User: What is the target?

Model: It is PRTRC system protein C from Comamonadaceae, possibly just one domain of it.

User: Here are the starting sequences.

Target: MALIAKTISRTFKFNGMTLADPSPEMDMETVKRFYANQYPELLNSVVEGPVTKGTVSTYTFIRAVGAKG

Nanobody binder: QVQLQQSGGGLVQAGGSLRLSCAASGRSSGPNTMGWFRQAPGKEREFVGGINWNTGTTTYADSVRGRFTISRDDAKATVYLQMNSLKPEDTAVYYCATLGGIREEGELVVKPIWGQGTQVTVSS

A model of the two together, with the target as the first chain:
């Protein structure tokens, strides 16, 4: 249905790893929860991006630096 | 390569219970984590709950907290979703998912591995 987004895929970066898009309809918070079961520190992350190169948009989860603990 | 085989769905009356199973095959060890998701007709796939093998921690969506329980059988590499006090709005196709890792050019790429889906229908 999107006029442009049909040709753009998403990928996610966290802590030196690449996390594949679990499903294109998931919003950023749902993607976080999907992966937080394995990587609980994602729950305290912020999302930067996207940075788009060609047909791929890259989102980066950055652990919040000022968070306690 | 890991494959997930789901079972245990079906039709149940409101207030009833079902237990779904998700068995991993294709590797000698069980998954490090397992998540449960569901998708009702016309709606987005939503998170239901998950379990982390290393910590034993379970998490649940607010809509199912207190009614659904995740457990596992390490010897069978199987995760269970016990669904109690079922409501018609729990009607959906339920999917289990785990995470697989592959190395690409020295970088770890983590990908979801989805089960085939199990229909759960809760009649009023």
């Amino acid at each position: 249905m999107a006029l442009i987004a049909k040709t753009i895929s998403r990928t996610f970066k966290f802590n030196g790893m690449t996390l594949a898009d679990p499903s294109p309809e998931m919003d950023m918070e749902t993607v976080k929860r999907f992966y937080a079961n394995q990587y609980p520190e994602l729950l305290n992350s912020v999302v930067e991006g996207p940075v788009t190169k060609g047909t791929v948009s890259t989102y980066t989860f950055i652990r919040a630096v000022g968070a306690k603990g | 390569q890991v494959q997930l085989q789901q079972s245990g769905g079906g039709l149940v009356q409101a207030g009833g219970s079902l237990r779904l199973s998700c068995a991993a095959s294709g590797r000698s060890s069980g998954p490090n984590t397992m998540g449960w998701f569901r998708q009702a007709p016309g709606k987005e796939r939503e998170f239901v709950g998950g379990i982390n093998w290393n910590t034993g921690t379970t998490t649940y969506a607010d809509s199912v907290r207190g009614r659904f329980t995740i457990s596992r059988d390490d010897a069978k590499a199987t995760v269970y979703l016990q669904m109690n006090s079922l409501k018609p709005e729990d009607t959906a196709v339920y999917y289990c998912a785990t995470l697989g890792g592959i190395r690409e050019e020295g970088e770890l790429v983590v990908k979801p591995i989805w089960g085939q889906g199990t229909q759960v229908t809760v009649s009023s």

Where is the site?

Model: Numbering sequentially along each chain, the target offers a strand (M17 to L19), loop residues including P22 and M26, and a helical face with R33, F34, Y35, N37 and Q38. The binder's CDR3 pairs with the strand and covers the target's F34, while CDR1 and CDR2 meet its N37. Every structure and effect on binding here comes from computation, not experiment.

User: Would the M34I mutant bind less well than the starting design?

Model: No, it is predicted to bind about as well, and is not kept. The backbone hydrogen bonds from binder positions 34 and 51 to the target's N37 disappear, apparently at little cost.

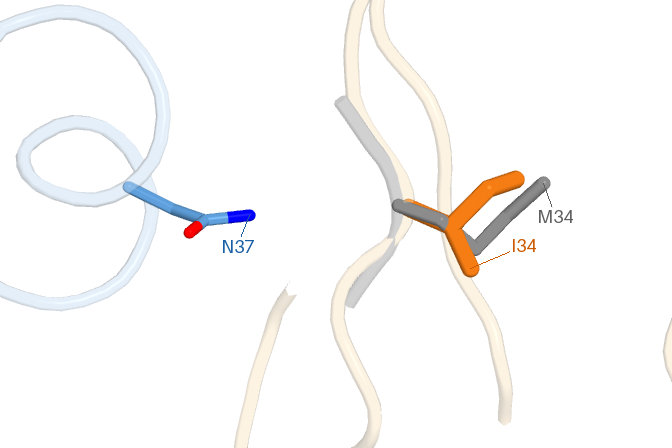
M34I beside the target's N37, with the old side chain gray, the new one orange and target residues blue. Only one of the repeated predictions is pictured each time, with dashes for its possible hydrogen bonds; the text counts only contacts that most of the models share.

User: What does V110I do to affinity?

Model: The prediction leaves it alone, so valine stays. Isoleucine retains the backbone bonds to the target's T18 and A20 and adds packing on its M17, but the binder's T33 and I51 lose hydrogen bonds to target N37.

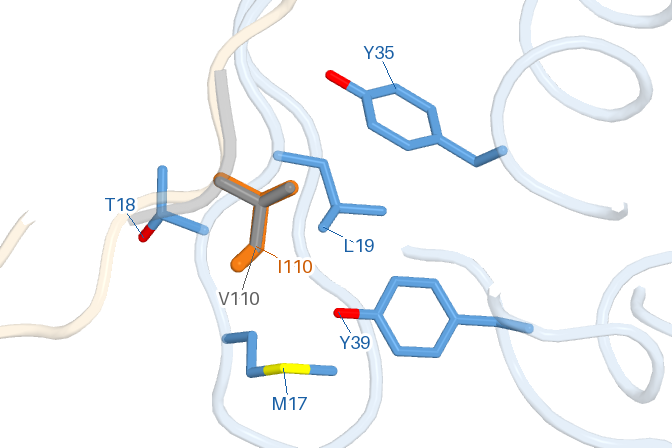
V110I with the target's M17, T18 and L19.

User: What does M34T/P112F do to the binder's affinity?

Model: Nothing meaningful in the model, and the start remains the running best. In CDR3, F112 adds packing on the target's A20 and Y35. The binder's T33 switches its hydrogen bonding from target N37 to Q38, and binder positions 34 and 51 let go of N37. Gains and losses may cancel.

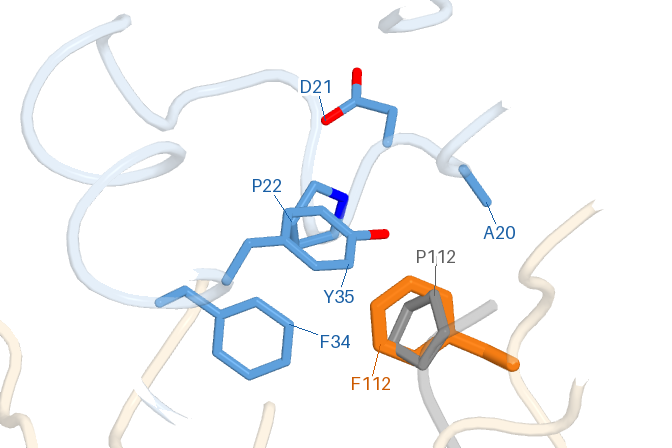
P112F with the target's A20, P22, F34 and Y35.

User: Does the G35D mutant gain or lose affinity?

Model: It gains a great deal of predicted affinity and becomes the running best. This CDR1 glycine has no steady contact, whereas aspartate packs against the target's N37 and hydrogen-bonds to it, although the binder's T33 loses its own bond there. A short carboxylate is plausibly a good partner for the asparagine amide.

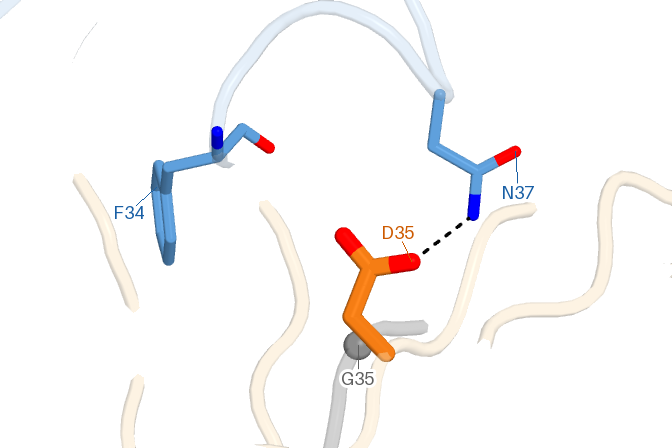
G35D with the target's F34 and N37.

User: What happens to binding in D35S/T59R/L99F?

Model: It is expected to go down, so the mutant is dropped. Serine still hydrogen-bonds to the target's N37 but no longer packs on it. R59 in CDR2 adds a bond to that residue, and F99 meets the same helix residues as leucine. The lost packing may matter, but the edits cannot be separated.

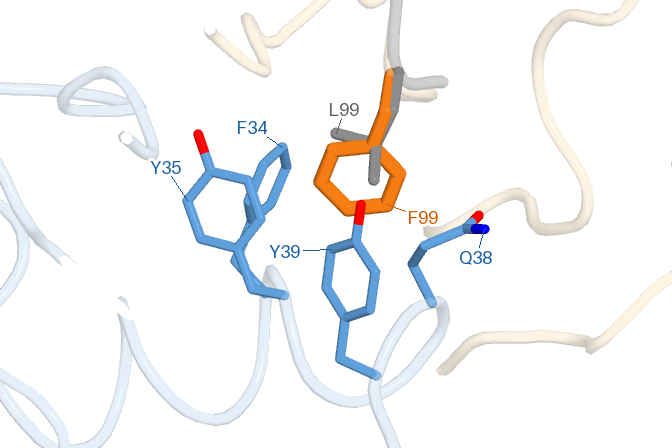
L99F with the target's F34, Y35 and Q38.

User: Is I102T/E105R/L108K something I'd regret ordering?

Model: No, predicted binding improves, and all three CDR3 edits carry forward. The contacts do not explain it. Binder positions 102 and 105 have no steady partner before or after, and K108, like leucine, packs on the target's M17 and pairs with its T18 backbone.

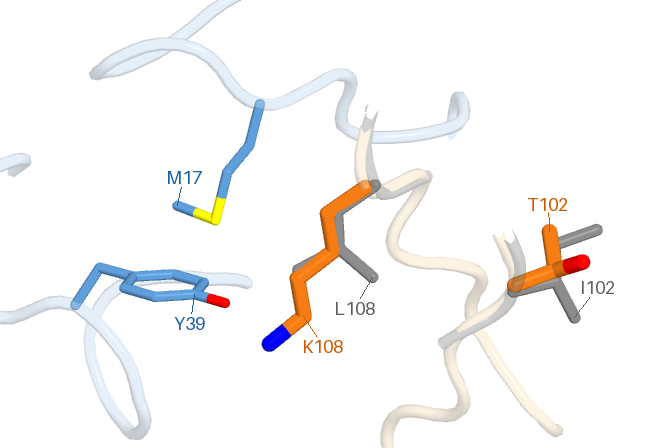
L108K and I102T with the target's M17 and Y39.

User: Would L99M bind less well than the running best?

Model: Yes, the model has it binding less well, so leucine stays. Both side chains sit on the target's F34, Y35 and Q38, and the binder's V110 even gains packing on that tyrosine. Perhaps branched leucine fits this surface more snugly than flexible methionine.

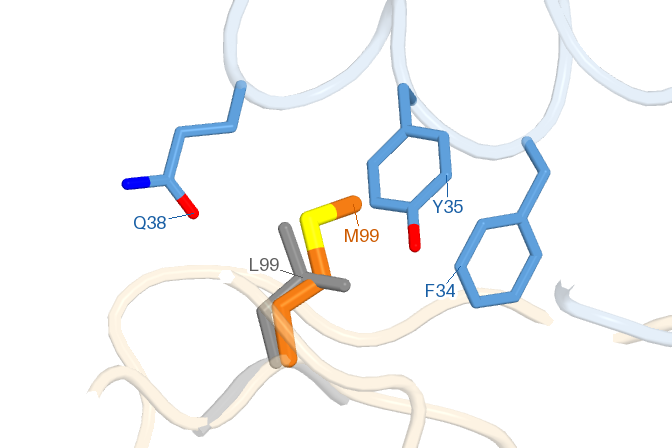
L99M with the target's F34, Y35 and Q38.

User: What does L99R/V109A/V110L do to affinity?

Model: It sharply reduces predicted affinity and is discarded. No reliable bound structure emerges, so the new contacts are unknown. Arginine could put a charge against the target's F34 and Y35, while the other edits alter the segment lying along its T18 and L19.

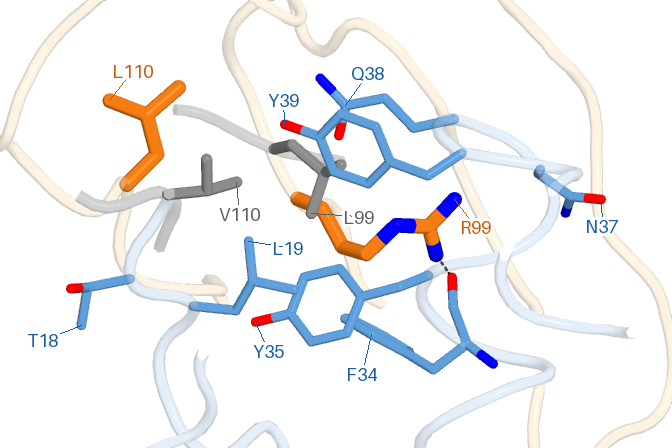
L99R and V110L with the target's T18, L19, F34 and Y35.

User: And what does G50S/I51V/K108I do?

Model: It lowers computed affinity and is not kept. I108 preserves lysine's contacts with the target's strand. In CDR2, S50 still only grazes target N37, and binder residues 51 and 52 lose their hydrogen bonds to it. New CDR1 contacts with target Q38 apparently do not compensate.

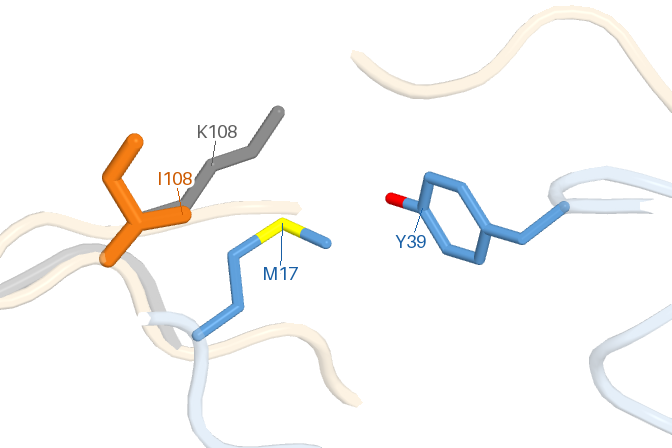
K108I with the target's M17 and Y39.

User: Does P31F gain or lose against the running best?

Model: It is predicted to gain, and takes over as the running best. Proline at this CDR1 position has no steady contact, but phenylalanine packs on the target's Q38. The broad ring probably supplies the reach and a flat surface for the glutamine.

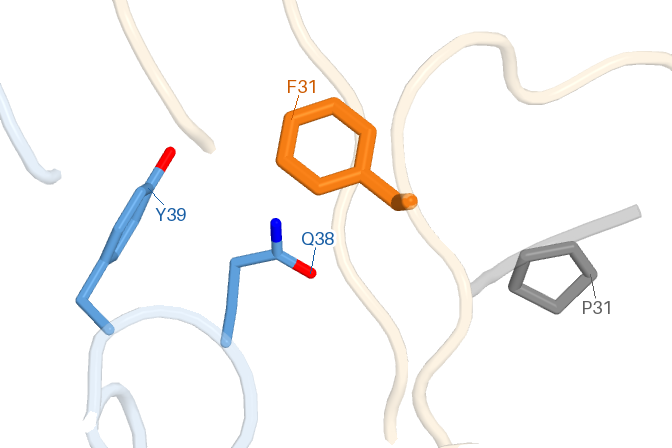
P31F with the target's Q38 and Y39, the old binder laid onto the new pose.

User: What happens to binding with F31L?

Model: It goes down in the prediction, so phenylalanine stays. Leucine loses the packing on the target's Q38, suggesting that hydrophobicity alone is not enough.

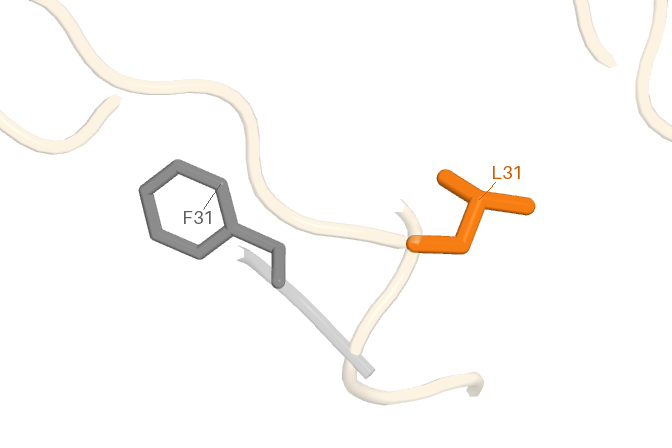
F31L, with the old binder laid onto the new pose and no target residue close enough to draw.

User: Would I regret ordering G50V/N52Q/V110D?

Model: Probably, since predicted binding gets much worse, and it is set aside. The model cannot place this mutant with confidence. Aspartate would bring charge to where the binder's V110 rests on the target's L19 and Y35, and the larger CDR2 residues might crowd target N37. Neither explanation is tested alone.

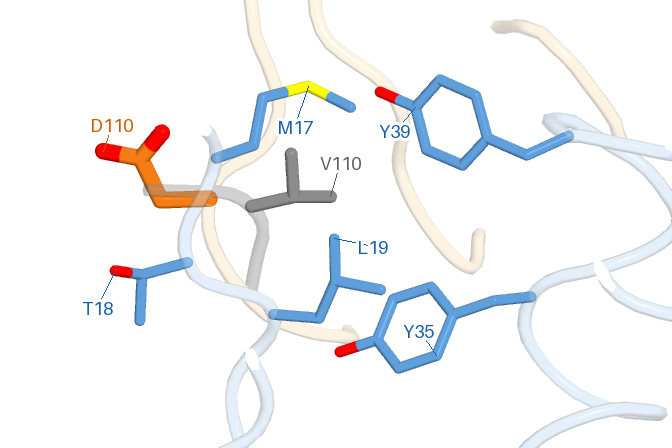
V110D with the target's L19, Y35 and Y39, the mutant laid onto the earlier design's pose.

User: Would G30A/F31V bind less well than the running best?

Model: Yes, weaker binding is predicted, and neither edit stays. Both binder positions lose touch with the target's Q38, which glycine only brushes to begin with. Valine may simply be too short to replace the ring.

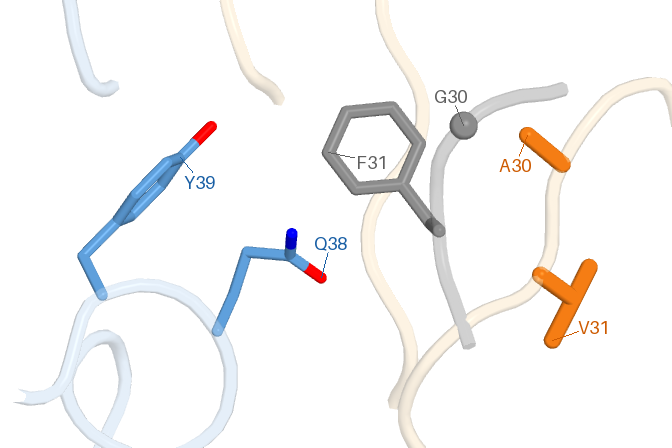
F31V and G30A with the target's Q38 and Y39.

User: What does N32P/E107V do to affinity?

Model: It raises predicted affinity, giving a new running best. The binder's P32, like asparagine, just grazes the target's Q38. V107 gives up a salt bridge to target K13 and hydrogen bonds to T18, keeping only light contact around the strand. The contacts do not account for the gain, though proline might stiffen CDR1, and exposed salt bridges often contribute little.

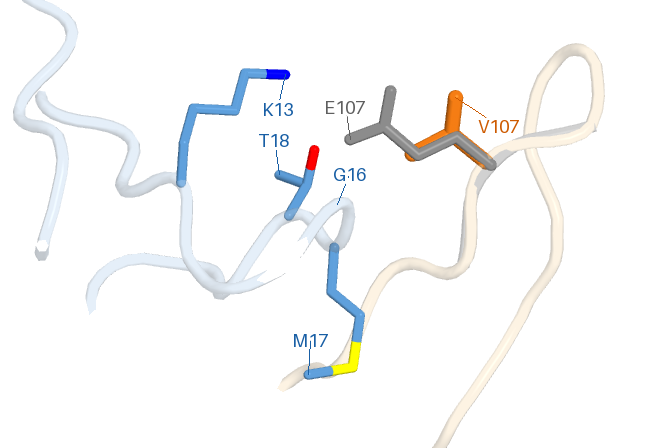
E107V with the target's K13, G16, M17 and T18.

User: What does P32G/V107I do to the binder's affinity?

Model: The prediction lowers it, so proline and valine remain. Both binder positions keep the same faint contacts, 32 with the target's Q38 and 107 with its G16 to T18. A floppier CDR1 is one possible cause, but isoleucine could also be responsible.

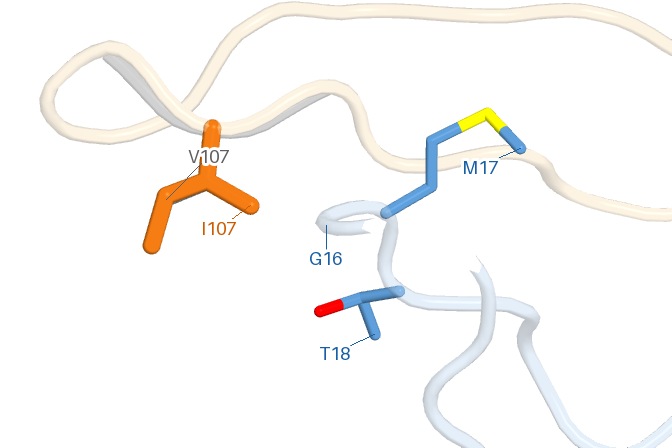
V107I with the target's G16, M17 and T18.

User: Does D35Y gain or lose affinity?

Model: It loses predicted affinity, and aspartate stays. Tyrosine still packs on the target's N37 and adds packing on its F34, but hydrogen-bonds to the F34 backbone instead of N37. The binder's R45, A97 and P112 lose packing on target M26, F34 and A20 respectively, so the bulky ring may push neighboring surfaces apart.

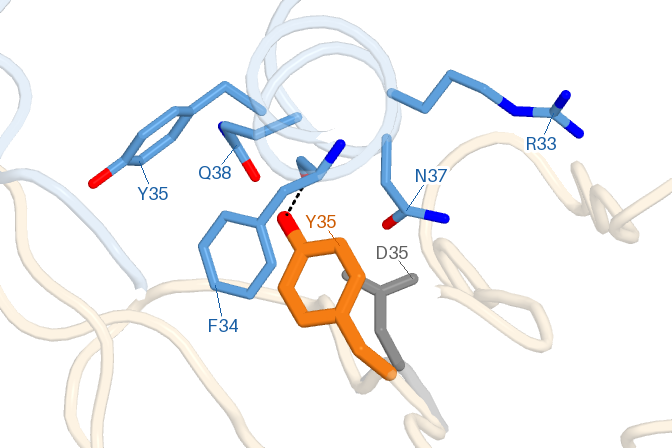
D35Y with the target's F34 and N37.

User: What happens to binding in F31M/N52D?

Model: It is expected to fall steeply, and the mutant is dropped. Methionine does not hold the target's Q38, and D52 loses asparagine's slight contact with target N37. The binder's T33, D35 and R45 also lose packing, suggesting a wider loosening that either edit could cause.

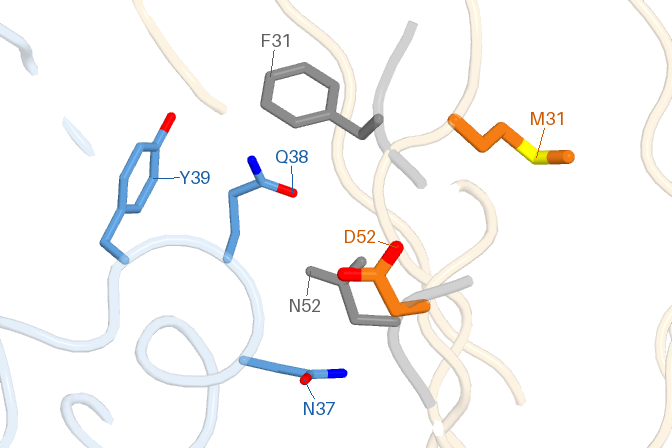
F31M and N52D with the target's N37, Q38 and Y39.

User: Is T59D/A97D/V107F one I'd regret ordering?

Model: Probably, as computed binding is far worse, and it is not kept. There is no dependable bound structure to inspect. Binder positions 59 and 107 only skim the target in the running best, but A97 packs on target F34, where burying an aspartate could be costly. That remains an inference among three edits.

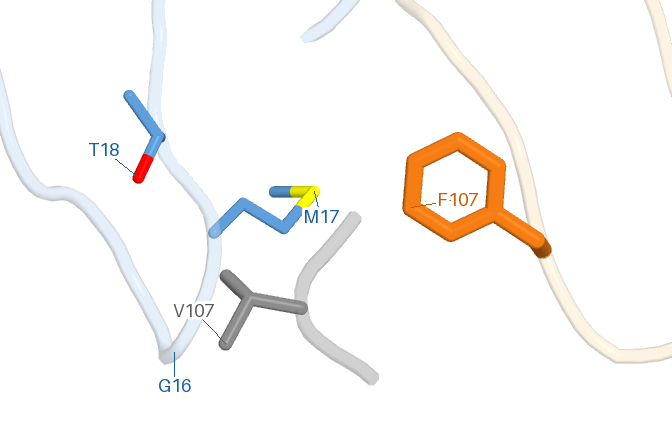
V107F with the target's G16, M17 and T18, the mutant laid onto the earlier design's pose.

User: Which design is best overall?

Model: It carries P31F/N32P/G35D/I102T/E105R/E107V/L108K and is predicted to bind far better than the start, with a confidently modelled interface.

Its sequence is: QVQLQQSGGGLVQAGGSLRLSCAASGRSSGFPTMDWFRQAPGKEREFVGGINWNTGTTTYADSVRGRFTISRDDAKATVYLQMNSLKPEDTAVYYCATLGGTRERGVKVVKPIWGQGTQVTVSS

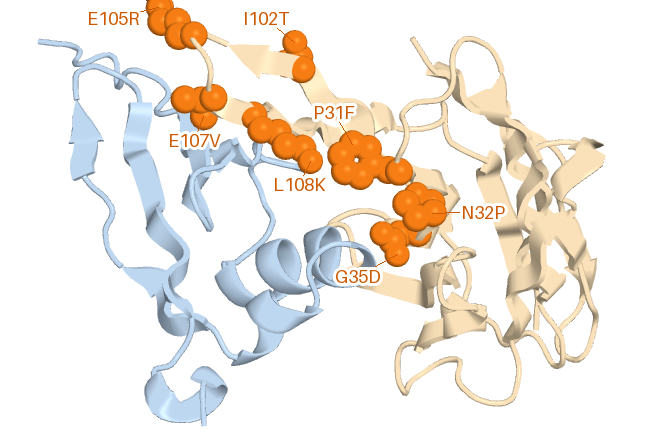
The final complex, with the target pale blue, the binder pale orange and side chains that differ from the start as orange spheres.

User: What does this target want from a binder?

Model: The predictions favor aspartate at binder position 35 to meet the target's N37, and phenylalanine at 31 to cover its Q38. These have the clearest support, each from a single edit. They also favor a nonpolar surface around target F34, supplied by the binder's F37, A97, L99, P112 and W114. Binder residues 108 and 110 pair with the target's strand through their backbones, with valine or isoleucine suiting 110. The binder's P32, T102, R105, V107 and K108 are favored only in combinations.

The predictions argue against tyrosine at binder position 35, methionine at 99 and nonaromatic replacements at 31. Charges at binder positions 97, 99 and 110 also look best avoided, though each appears only alongside other edits.